A helical minibinder against a DUF1844 protein

A lone tryptophan stands among the methionines, leucines and polar side chains of a largely helical site on the DUF1844 domain-containing protein of an Armatimonadota bacterium. A 72-residue minibinder was set against this surface and altered stepwise, each variant being compared with the baseline, the best design up to that point. All structures and changes in binding described here came from computation, not experiment.

Target sequence: MANEQQARPADVNEILMEMTQLMATMAWQKMGLQPDMATGQIHKDVQQAKTAVDVAAALAGFLEPQLDDDDRRQLRNMVSDLRINYVQQAGEGR

Starting binder: QFFRSSSITRLLRRFAERQYELSLEQIREAEGGGGEDAEERRRASERFLPRLRFTDRLAEKFAARSAEAEEQ

Here is the predicted structure of the unmutated complex.
Amino acid sequence: MANEQQARPADVNEILMEMTQLMATMAWQKMGLQPDMATGQIHKDVQQAKTAVDVAAALAGFLEPQLDDDDRRQLRNMVSDLRINYVQQAGEGR
Amino acid sequence: QFFRSSSITRLLRRFAERQYELSLEQIREAEGGGGEDAEERRRASERFLPRLRFTDRLAEKFAARSAEAEEQ
């Protein structure tokens, strides 16, 4: 019945993955390393970048046990990059 | 009106598509010989896009996993 309209129950982990992607992307934007999605311009805000990095890392932590070894390593590398870039941008934006 | 998983997922993935467009535009603008800031943004986009492609692949895996779980 619901399948004929491409509907299925909302899956928490599917949404969690999408939220992780969104927060990681927002972190890059707020670090000033990518344009803001709403304006298309750079709007650096290191306080919001910190929040986005921390949220992305936390969400990624719930995904890691569900991944194979290669994907888990790549996800950890992404989180590490977020943290490294944040420190660089927050140190420079004094 | 009620939200369906595919509709919610489509909305979230539109944000990723928008970011692809913006990141690619930064690369094209730097090819026109922009200043030091444009070159820095180009390099940042070139480091960022592989991360976005990776998370897209993961999102596809979770979507497929969710669809298979419905068969049980």
């Amino acid at each position: 019945m619901a399948n004929e309209q491409q509907a299925r129950p909302a899956d928490v982990n599917e949404i969690l993955m999408e939220m992780t992607q969104l927060m990681a992307t927002m972190a890059w934007q707020k670090m000033g390393l990518q344009p803001d999605m709403a304006t298309g311009q750079i709007h650096k805000d290191v306080q919001q970048a910190k929040t986005a990095v921390d949220v992305a890392a936390a969400l990624a932590g719930f995904l890691e046990p569900q991944l194979d070894d290669d994907d888990r390593r790549q996800l950890r590398n992404m989180v590490s990059d977020l943290r490294i870039n944040y420190v660089q941008q927050a140190g420079e934006g004094r | 009106q009620f939200f369906r998983s595919s509709s919610i997922t489509r909305l979230l993935r539109r944000f990723a598509e928008r970011q692809y467009e913006l990141s690619l535009e930064q690369i094209r603008e730097a090819e026109g010989g922009g200043g030091e800031d444009a070159e820095e943004r180009r390099r940042a986009s070139e480091r960022f896009l592989p991360r976005l492609r990776f998370t897209d692949r993961l999102a596809e895996k979770f979507a497929a996993r969710s669809a298979e779980a419905e068969e049980q």

The first step, F15V/R51L, gave a predicted loss. In the binder's first helix, F15 had lain against target L22 and M37, whereas valine reached only M37. In its second helix, leucine at 51 kept target M78 and added W28, but gave up the arginine's salt bridge to D81. Either the reduced nonpolar cover or the missing charge could have been responsible.

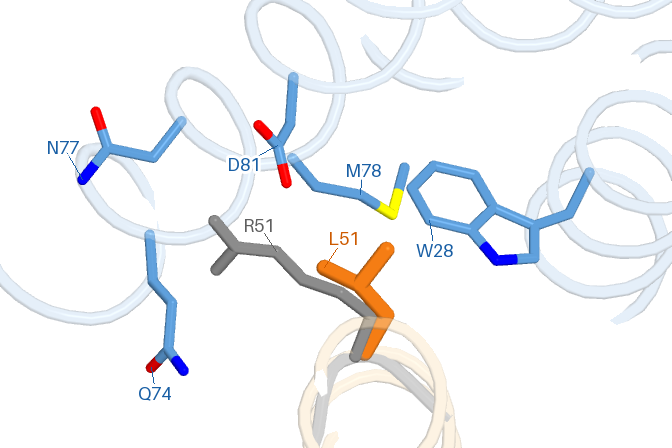
R51L beside target W28, M78 and D81, with the old side chain in gray, the new one in orange and target residues in blue. These views use one predicted model apiece and draw its polar contacts as dashes; the description keeps to bonds found in a majority of the models.

With L58I, in the second helix, predicted affinity fell sharply. Leucine had fitted among target M17, L67 and D71. Isoleucine lost L67, and the neighbouring binder residue F62 lost target M17. Although other contacts formed, branching nearer the backbone apparently suited this spot poorly.

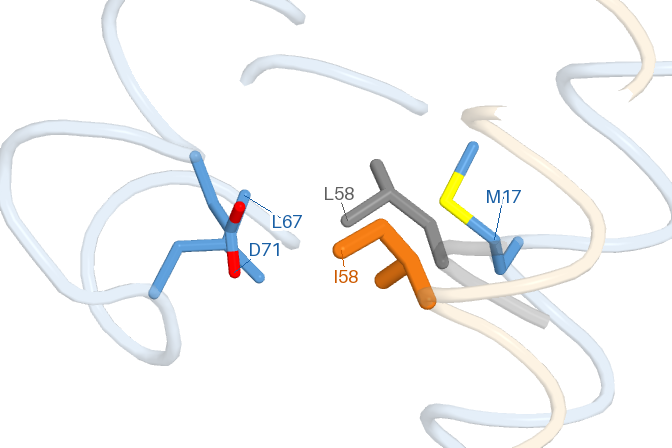
L58I with target M17, L67 and D71.

L52S brought a large predicted loss. This second-helix leucine had rested on target Q21, and with serine no reliable bound arrangement emerged. A small polar group probably could not replace its nonpolar bulk, against the target or within the binder.

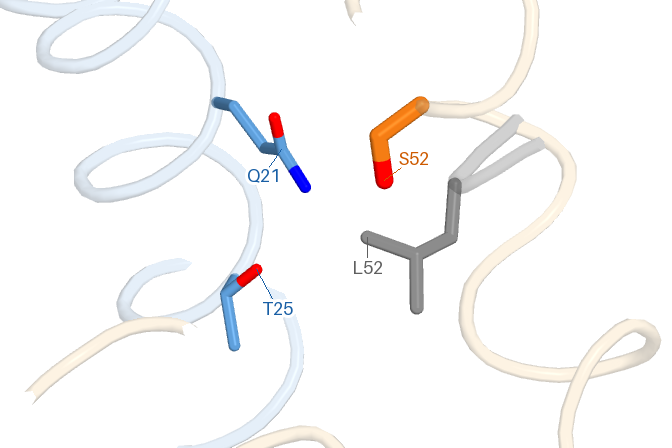
L52S with target Q21 and T25.

The modelled interface improved with L12F. From the first helix, leucine had touched only target E18, while the ring extended to M19 and L22 as well, plausibly covering more nonpolar surface. The backbone of binder L52 also gained a hydrogen bond to target Q21. This variant became the baseline.

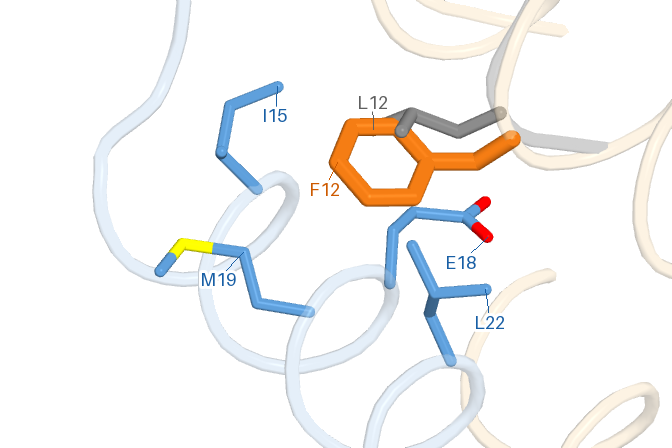
L12F with target I15, E18, M19 and L22.

F54H/K61H caused a steep fall in predicted affinity, and the binder could no longer be placed with confidence. On its second helix, F54 had covered target D71, Q74 and L75, and K61 had formed a salt bridge with D71. Histidine is more polar than phenylalanine and usually uncharged, so both roles may have suffered.

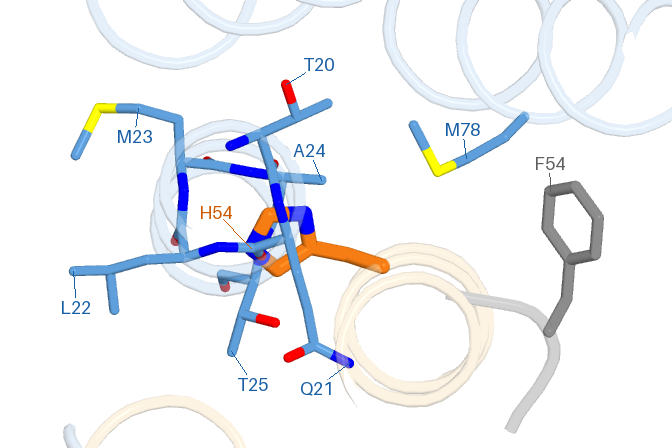
F54H, laid onto the earlier design's pose, with target Q21, L22, T25 and M78.

The modelled interface deteriorated with T9Y/A59F. Binder T9, in the first helix, had sat against target E14 and E18, but tyrosine only grazed E18. On the second helix, phenylalanine at 59 engaged both glutamates, where alanine had merely brushed M17 and E18. Binder I8 and A63 lost their contacts, and a salt bridge from binder K61 to target D68 appeared as that from R57 to D71 vanished. The added bulk may have displaced its neighbours.

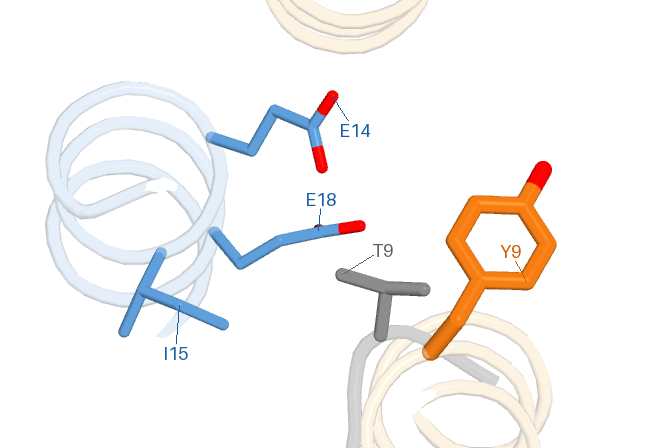
T9Y with target E14, I15 and E18.

A large predicted loss followed S5D/L22W. Serine in the binder's opening loop had lightly touched target R8 and E14, and aspartate found no lasting partner. Binder L22, in the first helix, had nestled against the target loop at P35, M37 and G40, while tryptophan met only Q34 and P35. The indole may have been too large, though its effect was not separated from the aspartate's.

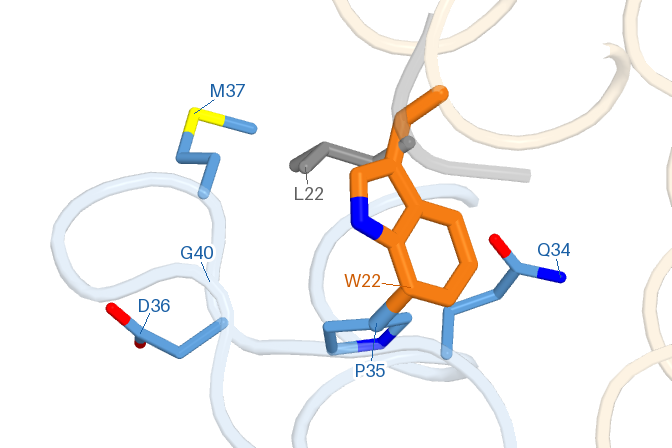
L22W with target Q34, P35, M37 and G40.

R4A left predicted affinity essentially unchanged, and the baseline stood. The loop arginine had only skimmed target R8, E14 and E18, and alanine likewise skimmed E4 and R8, suggesting that this side chain contributed little.

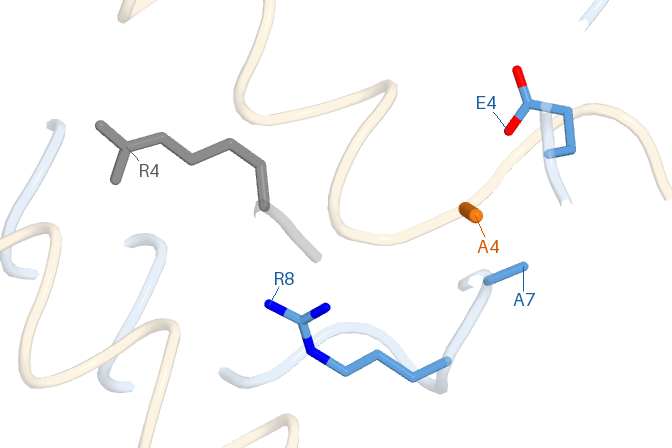
R4A with target E4, A7 and R8, the old binder laid onto the new pose.

With R57K the modelled interface stayed much the same. Lysine preserved this second-helix position's salt bridge to target D71, so either cation seemed adequate. Arginine was retained.

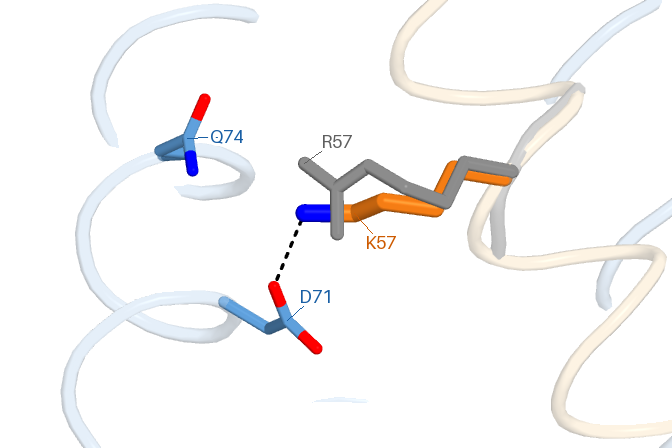
R57K with target D71 and Q74.

Predicted affinity dropped steeply with A63G. Alanine had touched target E14, and the glycine variant had no dependable pose. Glycine removes that small contact and also favors helix poorly, so it may have loosened the binder's second helix.

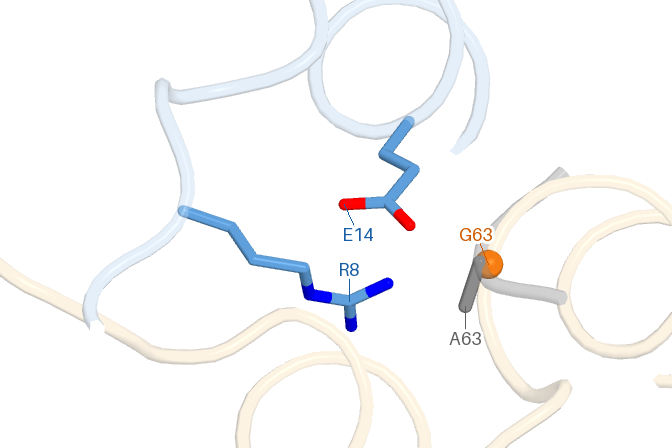
A63G with target R8 and E14.

T55F produced a predicted loss. The second-helix threonine had lain against target M17 and Q21, hydrogen bonding to the latter. Phenylalanine touched T20, Q21, A24 and M78 but could not make that bond, and the bonds to Q21 from binder D56 and the L52 backbone disappeared too. Wider contact apparently did not repay the disrupted polar network.

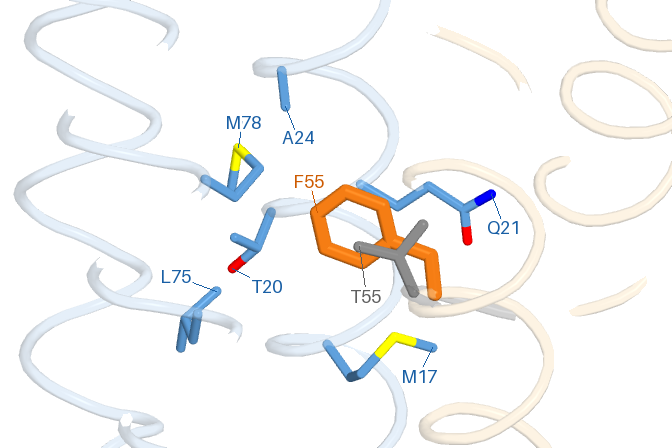
T55F with target M17, T20, Q21, A24 and M78.

The modelled interface deteriorated markedly with S5P/L52V. Proline lost the loop serine's faint target contacts. Valine at 52 scarcely reached target Q21, and the backbone hydrogen bond was gone. As with serine there, a shorter side chain seemed inadequate, although the proline may have shared the blame.

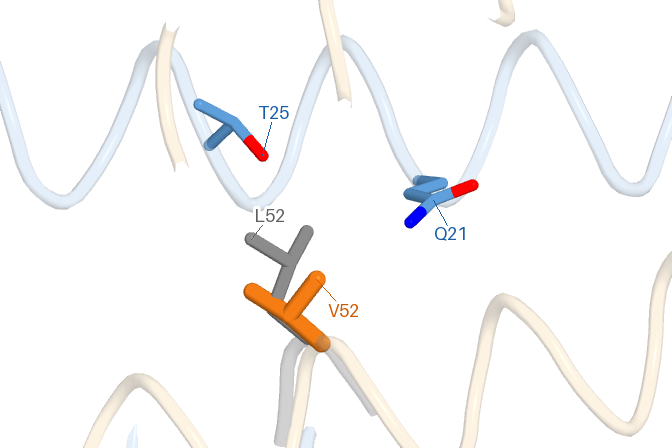
L52V with target Q21 and T25.

F62S led to a large predicted loss. From the second helix, the ring had filled a patch formed by target N13, E14, M17, L63, Q66 and L67. Serine could cover little of this, which probably explains why no convincing complex was obtained.

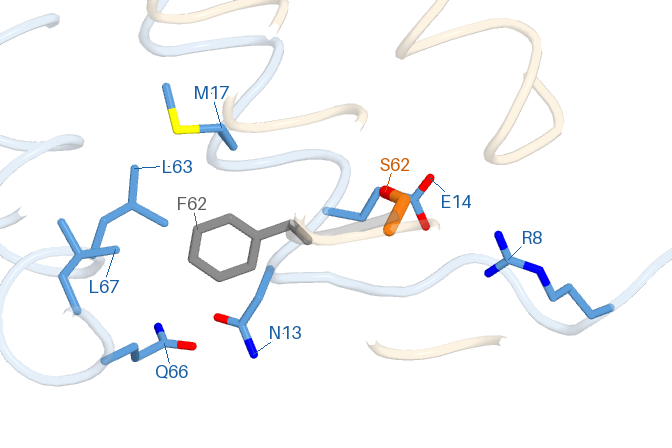
F62S, laid onto the earlier design's pose, with target N13, E14, M17, L63, Q66 and L67.

For L22K/K61E, predicted affinity fell heavily and the binder's placement became uncertain. Lysine put a charge where leucine had met target P35, M37 and G40, and glutamate turned the partner of target D71 into a like charge. Both were plausible penalties, but neither was tested alone.

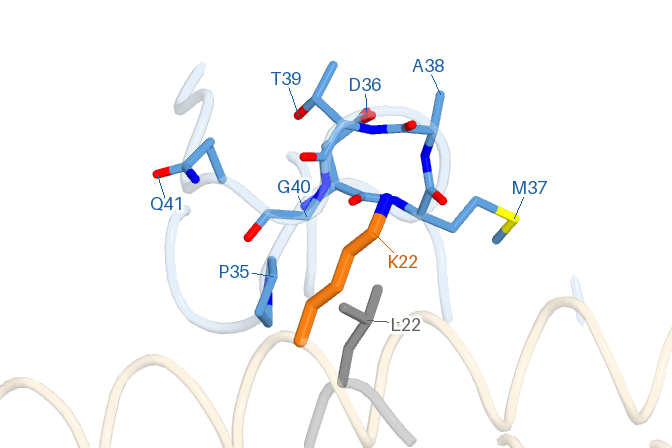
L22K, laid onto the earlier design's pose, with target P35, M37 and G40.

The modelled interface deteriorated with A44G. The methyl group, on the second helix, had rested on target L33, whereas glycine only brushed Q34. Lost packing and a more flexible helix may both have counted.

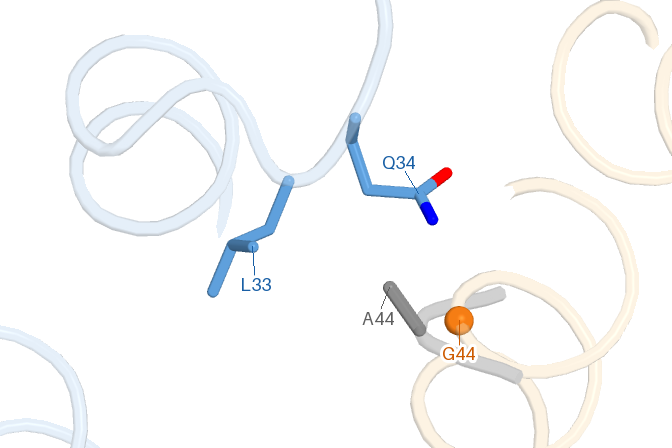
A44G with target L33 and Q34.

A63W made no appreciable difference to predicted affinity and was not adopted. Tryptophan touched target E14 as alanine had, while binder T9 lost that contact. Taken with the glycine result, this suggested that position 63 needed a side chain but gained nothing from size.

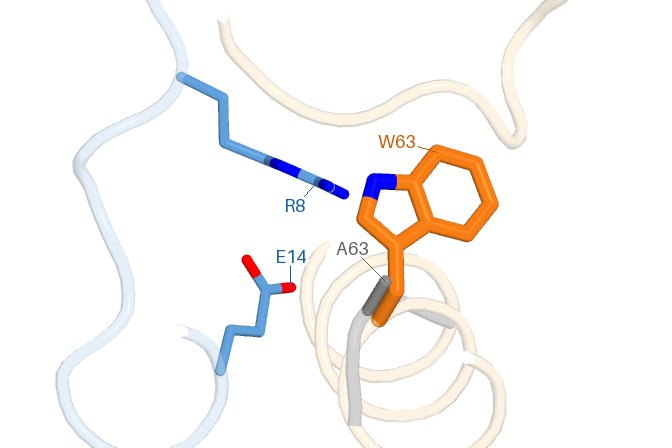
A63W with target R8 and E14.

S7P/S66A yielded a predicted gain, and both replacements were kept. Neither serine nor proline at 7, early in the first helix, held a steady target contact. Alanine at 66, in the second helix, stayed against target D11 but gave up serine's hydrogen bond to R8. Meanwhile binder F3 settled on target Q6 and R8, and binder R4 made a backbone hydrogen bond with that of Q6. Proline may have organized the adjoining loop, or alanine steadied its helix; their contributions were not separated.

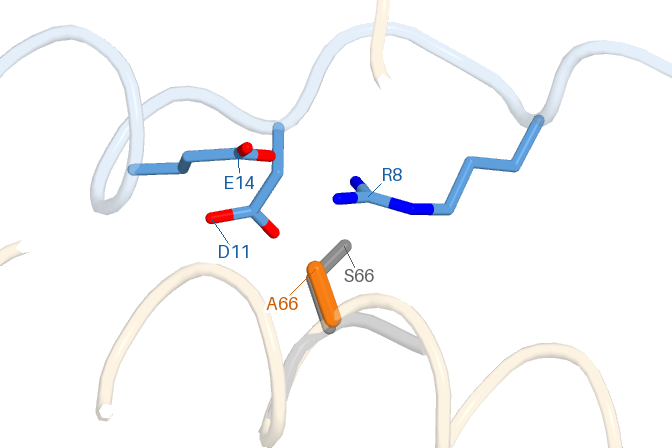
S66A with target R8, D11 and E14.

The best design overall thus carried S7P/L12F/S66A. Its predicted affinity was far above that of the starting binder, and its interface was modelled with confidence.

Final binder: QFFRSSPITRLFRRFAERQYELSLEQIREAEGGGGEDAEERRRASERFLPRLRFTDRLAEKFAARAAEAEEQ

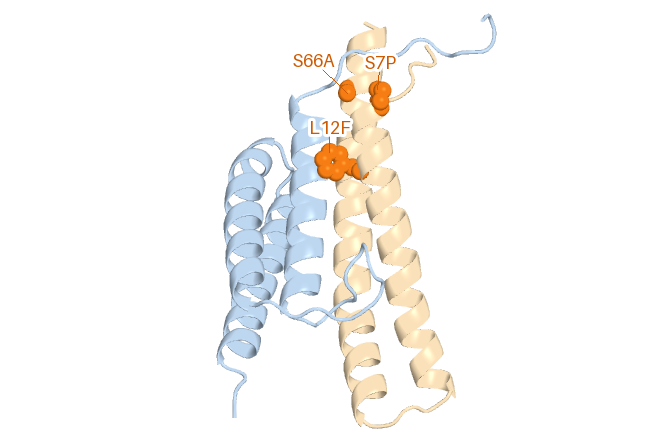
The final complex, with the target in pale blue, the binder in pale orange and side chains that differ from the start as orange spheres.

The predictions favored well-fitted nonpolar side chains at the heart of this interface: phenylalanine at binder position 62 beside target M17, L63 and L67, phenylalanine at 12 reaching target M19 and L22, and leucines at 52 and 58. A small hydrogen-bonding residue at binder 55 suited target Q21. Evidence from paired replacements, and therefore less certain, supported keeping binder F15, L22 and F54 for packing, and cations at 51 and 61 opposite target D81 and D71. Binder F48 lay against the target's tryptophan, W28, but was never varied. Proline at 7 and alanine at 66 were favored as a pair.

The models argued against glycine at binder 44 or 63, shorter side chains at 52 or 62, isoleucine at 58 and a bulky ring at 55. Added size was favored where it reached nonpolar target surface and left the hydrogen bonds around target Q21 intact.